Researcher: The surface this nanobody covers is a mostly helical patch, mixing aromatic, aliphatic and charged side chains, on a carboxymuconolactone decarboxylase family protein from Lipacirellulaceae.

The target sequence is MPTPEDRREEIRQFQEHYGYDTSYLEDLLDRSPAAFEVFAAARPMTVFRDRLPVEAYSAAAIGVMRETDCGACLQLNLKIAIEAGVDRQLLDRLLVAPDEAPPILQDVLGYARAVHRGETPDAEAAARIEAEYGPEAFAELALSTAGMSIYPNLKRALLKEAACQAGPIDY

The starting binder is EVKLVESGGGLVQPGGSLRLSCAASGSSISRYVIGWYRQTPGKQRDLVADIKRNGSIKYGDSVKGRFTISRDNTKNTVYLQMNSLKPEDTAVYYCYGLQDILLFYWGQGTQVTVSS

Folding the sequences together gives this model.
């Protein structure tokens, strides 16, 4: 079982890899290692992707994160997507000109935005997504989309909104 | 969830060589930043080397030019070739995978001892 010191080292290593402000995680760990471990145990739900293509996962992440005041969250997702092989031009389109992205990824972005807003996604768009990727990938998309709001919300709940600041998005 | 098992550690004289292997199961290593950390008693783990998902490689400063990391995605295995070993390289070497924040995966470690 990881100790609090092991967790602090993992946080430091992650910050080194991606330049992500981890102060909210350090604050949570300092306050309650037990609560930190509950949060850590939930992390797989936001990243589980067996059937879902990485491009679709990235479109969902953009759909959620553009709607938050968390530039650092958006930047992290973009950096990981680039590292995972997603085309930079595709990410640029999804960010600034989504109507120029492939139509199926426009559907995914809008789906994720609606879920984040607490709205019912367009049923025809959801049907197209499931038809394109299959029911297993759709379940993965639904699960990860539901989980993506955790990070900006946790930063807000801990009064650590400064950890959401990234300046201009650089990826 | 990826499971990591190291092998290839042992005792070697200064100037010698060792090759560490890390066999992965449960998930493809191509989905992770994958590599090696090492730890001496009482100290924090130090980065030795890793390979990013896109194939780019990073080395710790103390091992550049002496160590070479590689991966074989078809065997789901990452390797560390350690040449020109020094007593300062004595440590437990851990294979690791990084998927996302708080999603680190560690092997059990393999001891490397460099002494005359």
């Amino acid at each position: 079982m990881p100790t609090p010191e092991d967790r602090r080292e993992e946080i430091r290593q992650f910050q080194e890899h991606y330049g992500y402000d981890t102060s909210y995680l350090e604050d949570l760990l300092d306050r309650s290692p037990a609560a930190f471990e509950v949060f850590a145990a939930a992390r797989p739900m936001t990243v589980f992707r067996d059937r879902l293509p990485v491009e679709a996962y990235s479109a969902a992440a953009i759909g959620v994160m553009r709607e938050t005041d968390c530039g650092a969250c958006l930047q992290l997702n973009l950096k990981i997507a680039i590292e995972a092989g997603v085309d930079r031009q595709l990410l640029d389109r999804l960010l600034v000109a989504p109507d120029e992205a492939p139509p199926i990824l426009q559907d995914v972005l809008g789906y994720a935005r609606a879920v984040h807003r607490g709205e019912t996604p367009d049923a025809e768009a959801a049907a197209r997504i499931e038809a394109e990727y299959g029911p297993e990938a759709f379940a993965e998309l639904a699960l990860s989309t539901a989980g993506m709001s955790i990070y900006p919300n946790l930063k807000r709940a801990l009064l650590k909104e400064a950890a959401c600041q990234a300046g201009p998005i650089d990826y | 969830e990826v499971k990591l098992v190291e092998s290839g550690g042992g005792l070697v004289q200064p100037g010698g060589s060792l090759r560490l292997s890390c066999a992965a199961s449960g998930s493809s290593i191509s989905r992770y930043v994958i590599g090696w950390y090492r730890q001496t008693p009482g100290k924090q783990r130090d980065l030795v080397a890793d390979i990013k998902r896109n194939g780019s490689i990073k080395y710790g400063d103390s091992v550049k030019g002496r160590f070479t990391i590689s991966r074989d995605n078809t065997k789901n295995t990452v390797y560390l070739q350690m040449n020109s070993l020094k007593p300062e390289d004595t440590a437990v070497y851990y294979c690791y995978g990084l998927q996302d924040i708080l999603l680190f995966y560690w092997g059990q470690g393999t001891q490397v001892t460099v002494s005359s």

Modeller: The structures are computed, so every binding effect drawn from them is a prediction, not a measurement. Numbering runs sequentially along each chain, without an antibody scheme. Each design is built on, and compared with, the best design so far.

Researcher: Say we put I101V and L102F into the binder's CDR3. Gain, loss, or no real change?

Modeller: A large predicted loss. Ile101 originally rests against target Phe14, Tyr20, Leu25 and Arg43, and Leu102 against a patch including target Phe36 and Phe39. The mutant cannot be placed reliably, and neither mutation can be blamed alone.

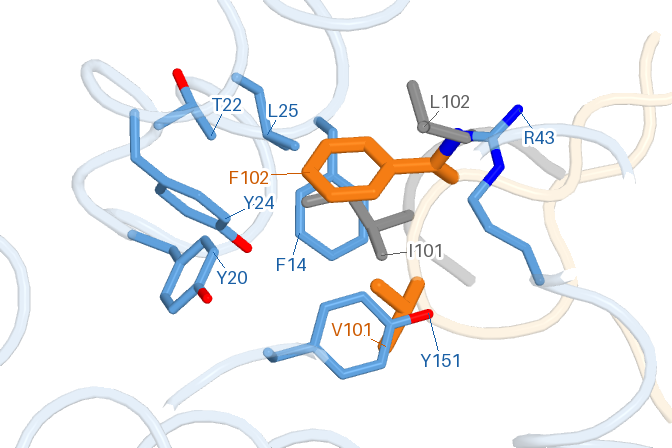
I101V and L102F near target Phe14, Tyr20, Leu25 and Arg43, with old side chains gray, new ones orange and target residues blue. Only one of the repeated predictions is pictured each time, with dashes for its possible hydrogen bonds; the text counts only contacts that most of the models share.

Researcher: Characterise the binding outcome of D100G.

Modeller: Predicted binding is essentially unchanged, so Asp100 stays. It forms a salt bridge with target Arg43, whereas glycine only grazes target Phe14, Val47 and Ile80. A new bridge from binder Arg31 to target Asp50 may compensate.

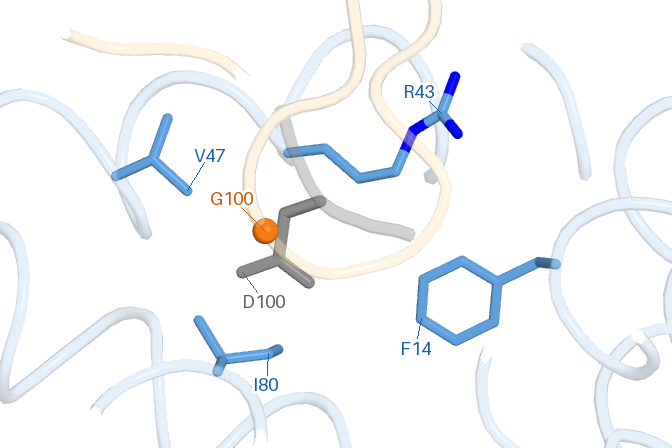
D100G with target Phe14, Arg43, Val47 and Ile80.

Researcher: Evaluate the effect of L103V on affinity.

Modeller: Predicted affinity decreases. Leu103 lies against target Arg43, Pro44 and Val47. The shorter valine misses Pro44, which may matter in this setting.

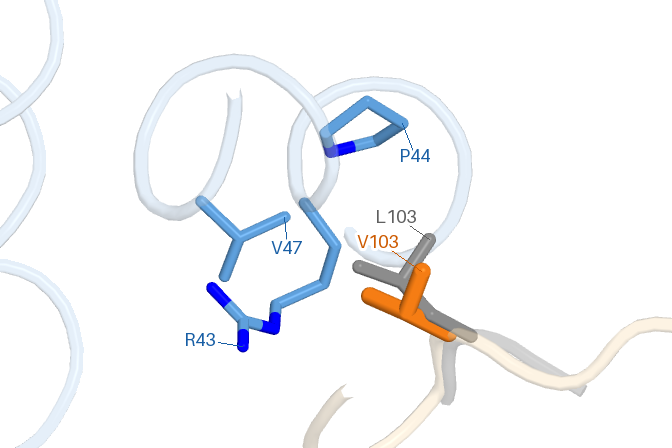
L103V with target Arg43, Pro44 and Val47.

Researcher: With F104T, would the complex be more or less stable?

Modeller: Much less stable, as modelled. Phe104 spans target Glu10, Gln13 and Phe14. Threonine hydrogen-bonds to Glu10 but reaches neither of the others, and binder Trp106 loses its own bond to Glu10.

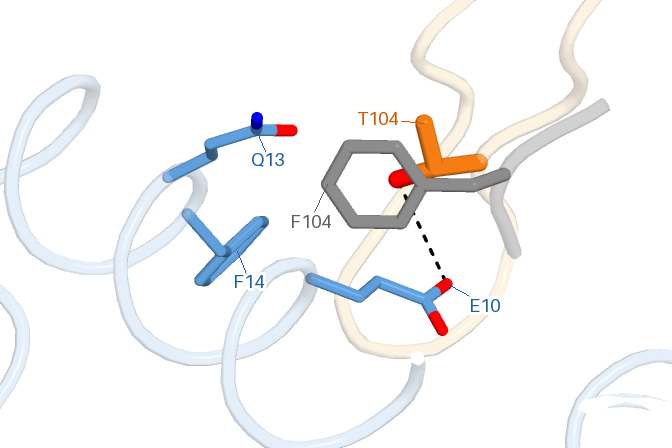
F104T with target Glu10, Gln13 and Phe14.

Researcher: Say we combine R31N and D100P. Gain, loss, or neither?

Modeller: A large predicted loss. Arg31, in CDR1, bonds to the backbone of target Arg49, while Asp100 pairs with target Arg43. Both side chains go, and proline may strain CDR3, but without a trustworthy pose the cause remains open.

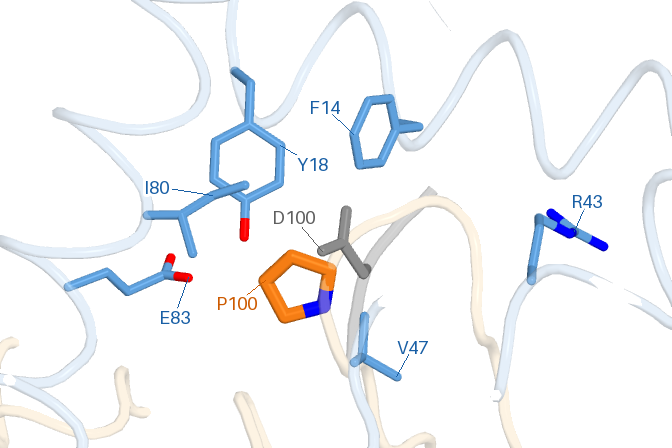
D100P with target Phe14, Arg43, Val47 and Ile80.

Researcher: How would you characterise K58M?

Modeller: Binding is predicted to be about the same, and the mutation is not kept. Neither side chain makes lasting contact with the target from this CDR2 position.

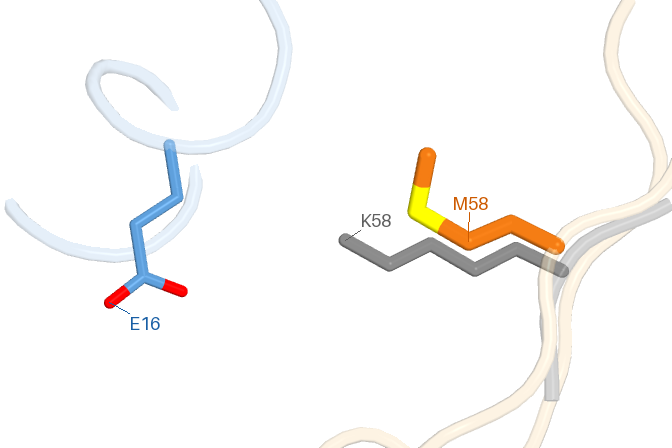
K58M with target Glu16.

Researcher: What does R53P do to affinity?

Modeller: Predicted affinity increases, making this the best design so far. In CDR2, proline gives up arginine's hydrogen bond to target Tyr18 and salt bridge to Glu83, yet still sits against Glu83 and Ala84. Binder Asn54 gains a bond to the backbone of target Ile82, so proline may favorably shape the loop. CDR3 contacts shift too: Ile101 trades target Tyr20 and Leu25 for Leu76, and Asp100 loses its salt bridge.

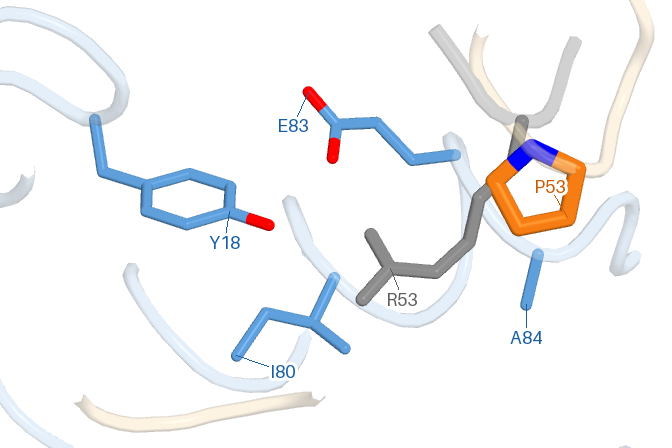
R53P with target Tyr18, Ile80, Glu83 and Ala84.

Researcher: If L103V joins Pro53, is the complex more or less stable?

Modeller: About equally stable in the prediction, so leucine stays. Here Leu103 touches only target Pro44, and valine exchanges that for Arg43 and Val47. The same mutation apparently costs less once the surrounding contacts have changed.

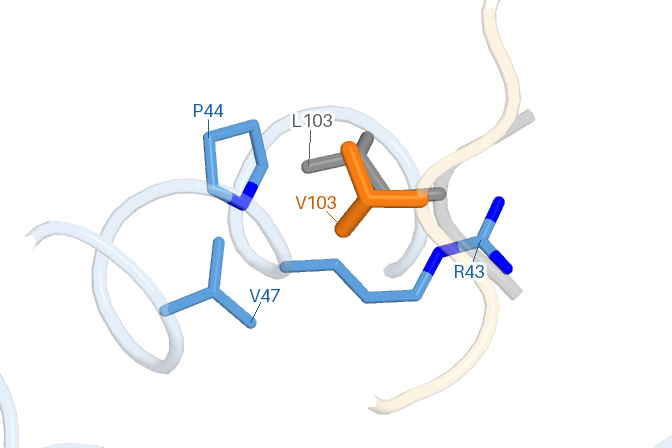
L103V with target Arg43, Pro44 and Val47.

Researcher: Would F104L bring a gain, a loss, or no real change?

Modeller: A large computed loss. Leucine keeps target Glu10 but loses Gln13 and Phe14, and binder Trp106 again loses its hydrogen bond. Hydrophobicity alone seems insufficient here.

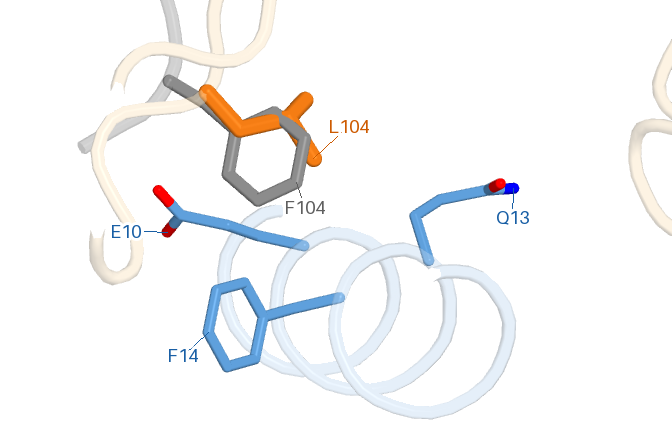
F104L with target Glu10, Gln13 and Phe14.

Researcher: Characterise binding with V33Y, in CDR1.

Modeller: Severely impaired, by prediction. Val33 nestles against target His17. Tyrosine may be too bulky for that space, though there is no dependable pose to confirm it.

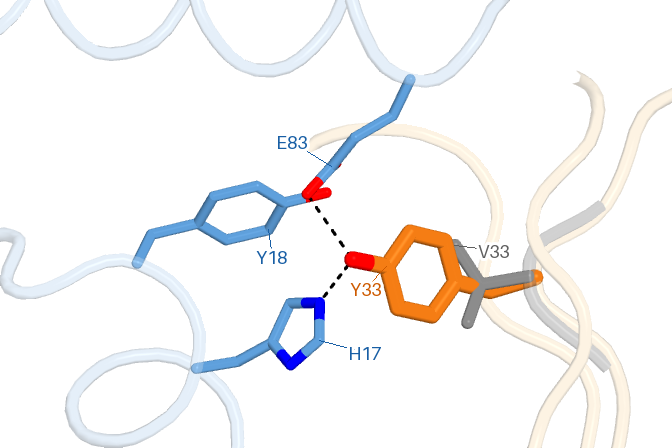
V33Y with target His17, Tyr18 and Glu83.

Researcher: Evaluate P53T for affinity.

Modeller: Predicted affinity falls sharply. Threonine replaces proline's packing against target Glu83 and Ala84 with hydrogen bonds to their backbone, while binder Leu102 loses target Ile11 and Phe14. Proline's rigidity may be worth more than the polar bonds of either threonine or arginine.

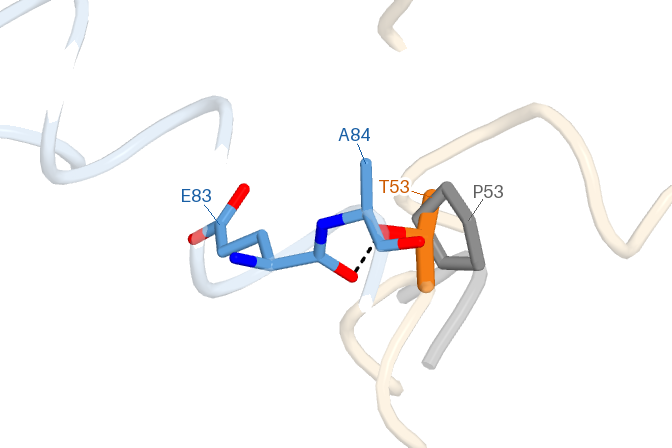
P53T with target Glu83 and Ala84.

Researcher: Would F104Q make the complex more or less stable?

Modeller: About equally stable, as modelled, and Phe104 stays. Glutamine loses target Phe14 but hydrogen-bonds to Gln13 and the Glu10 backbone, and binder Trp106 keeps its bond. That suggests the position needs to engage both Glu10 and Gln13, which threonine and leucine fail to do.

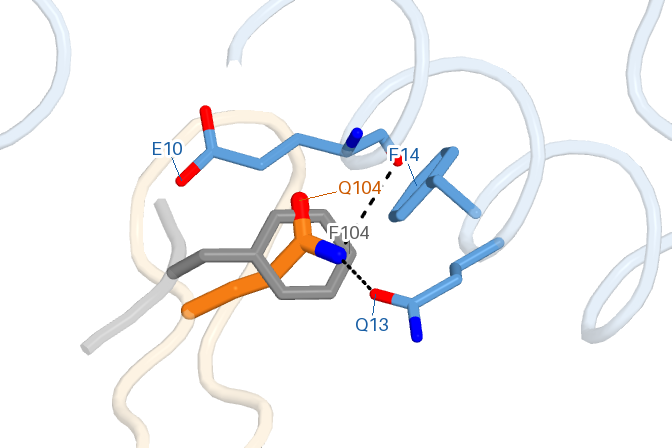
F104Q with target Glu10, Gln13 and Phe14.

Researcher: Say we introduce D100G and L103I together. Gain, loss, or neither?

Modeller: A predicted gain, and both carry forward. Asp100 touches target Val47 and bonds to target Tyr57, while glycine only brushes the surface. Isoleucine meets target Arg43 and Val47 instead of leucine's Pro44. Glycine's flexibility may help it settle there, but neither earns sole credit: D100G alone is neutral in the starting binder, and L103I is never isolated.

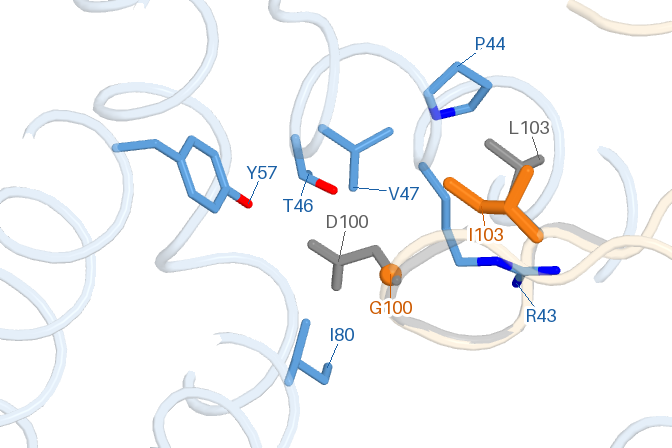
D100G and L103I with target Arg43, Pro44, Val47 and Tyr57.

Researcher: Characterise the outcome of L98G.

Modeller: Greatly impaired binding is predicted. Leu98, in CDR3, leans on target Phe14. Removing its side chain probably leaves a gap beside that ring, although the mutant's placement is uncertain.

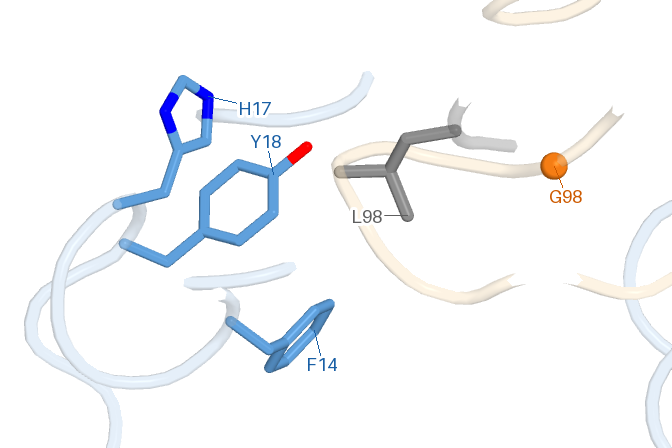
L98G with target Phe14, His17 and Tyr18.

Researcher: How does L98I affect affinity?

Modeller: Computed affinity drops steeply. Isoleucine matches leucine's size but holds no consistent contact with target Phe14 or anything nearby. It branches closer to the backbone, so shape appears to matter.

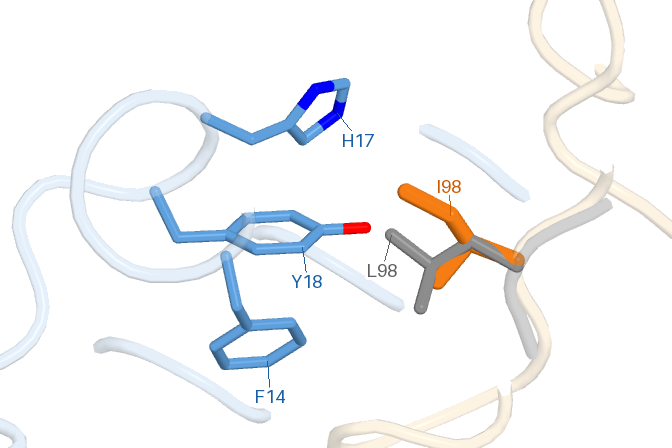
L98I with target Phe14, His17 and Tyr18.

Researcher: With D50N in the binder's CDR2, is the complex more or less stable?

Modeller: More stable by prediction, and this becomes the best design so far. Aspartate and asparagine both just skim target His17, but binder Val33 regains a contact with it that disappears when D100G and L103I enter. Removing the charge may help, though the contacts explain little more.

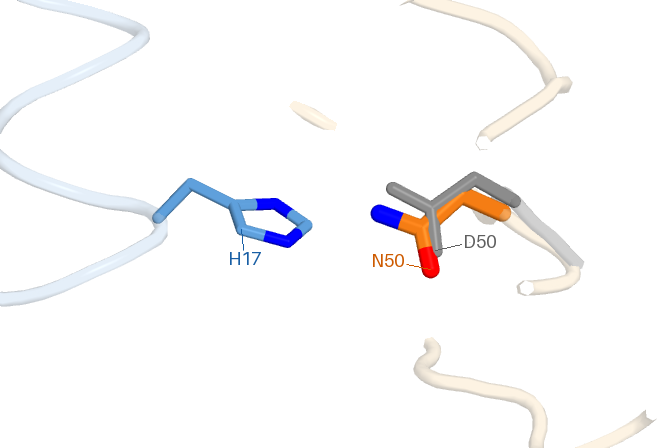
D50N with target His17.

Researcher: Say we add Q99V. Gain, loss, or no real change?

Modeller: No real change is expected, so Gln99 stays. Either side chain rests against target Val47 from CDR3, suggesting the amide contributes little.

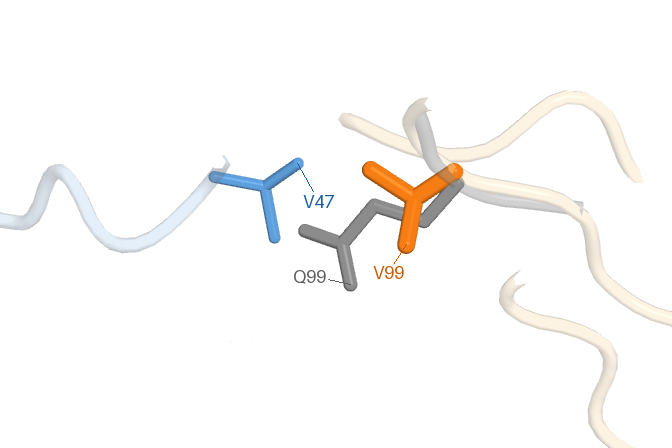
Q99V with target Val47.

Researcher: Which design is best overall?

Modeller: The one carrying D50N, R53P, D100G and L103I. It is predicted to bind far better than the start, with a confidently modelled interface.

Its sequence is EVKLVESGGGLVQPGGSLRLSCAASGSSISRYVIGWYRQTPGKQRDLVANIKPNGSIKYGDSVKGRFTISRDNTKNTVYLQMNSLKPEDTAVYYCYGLQGILIFYWGQGTQVTVSS

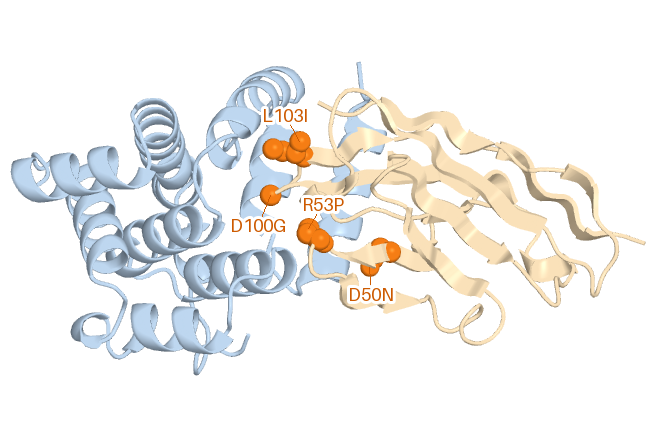
The whole final complex, with the target pale blue, the binder pale orange and side chains that differ from the start as orange spheres.

Researcher: What does this target want from a binder?

Modeller: The predictions favor a hydrophobic CDR3 gathered around target Phe14, using binder Leu98, Ile101, Leu102 and Phe104. Position 98 prefers leucine's particular shape. Position 104 needs to reach target Glu10 and Gln13, as phenylalanine or glutamine can, alongside binder Trp106. Gly100 with Ile103 suits the area around target Arg43 and Val47. Outside CDR3, they favor binder Pro53 against target Glu83 and Ala84, and a compact Val33 and neutral Asn50 near target His17.

Binder positions 58 and 99 tolerate the replacements tried. The predictions argue against tyrosine at 33, threonine at 53, glycine or isoleucine at 98, threonine or leucine at 104, and the pairs I101V with L102F and R31N with D100P.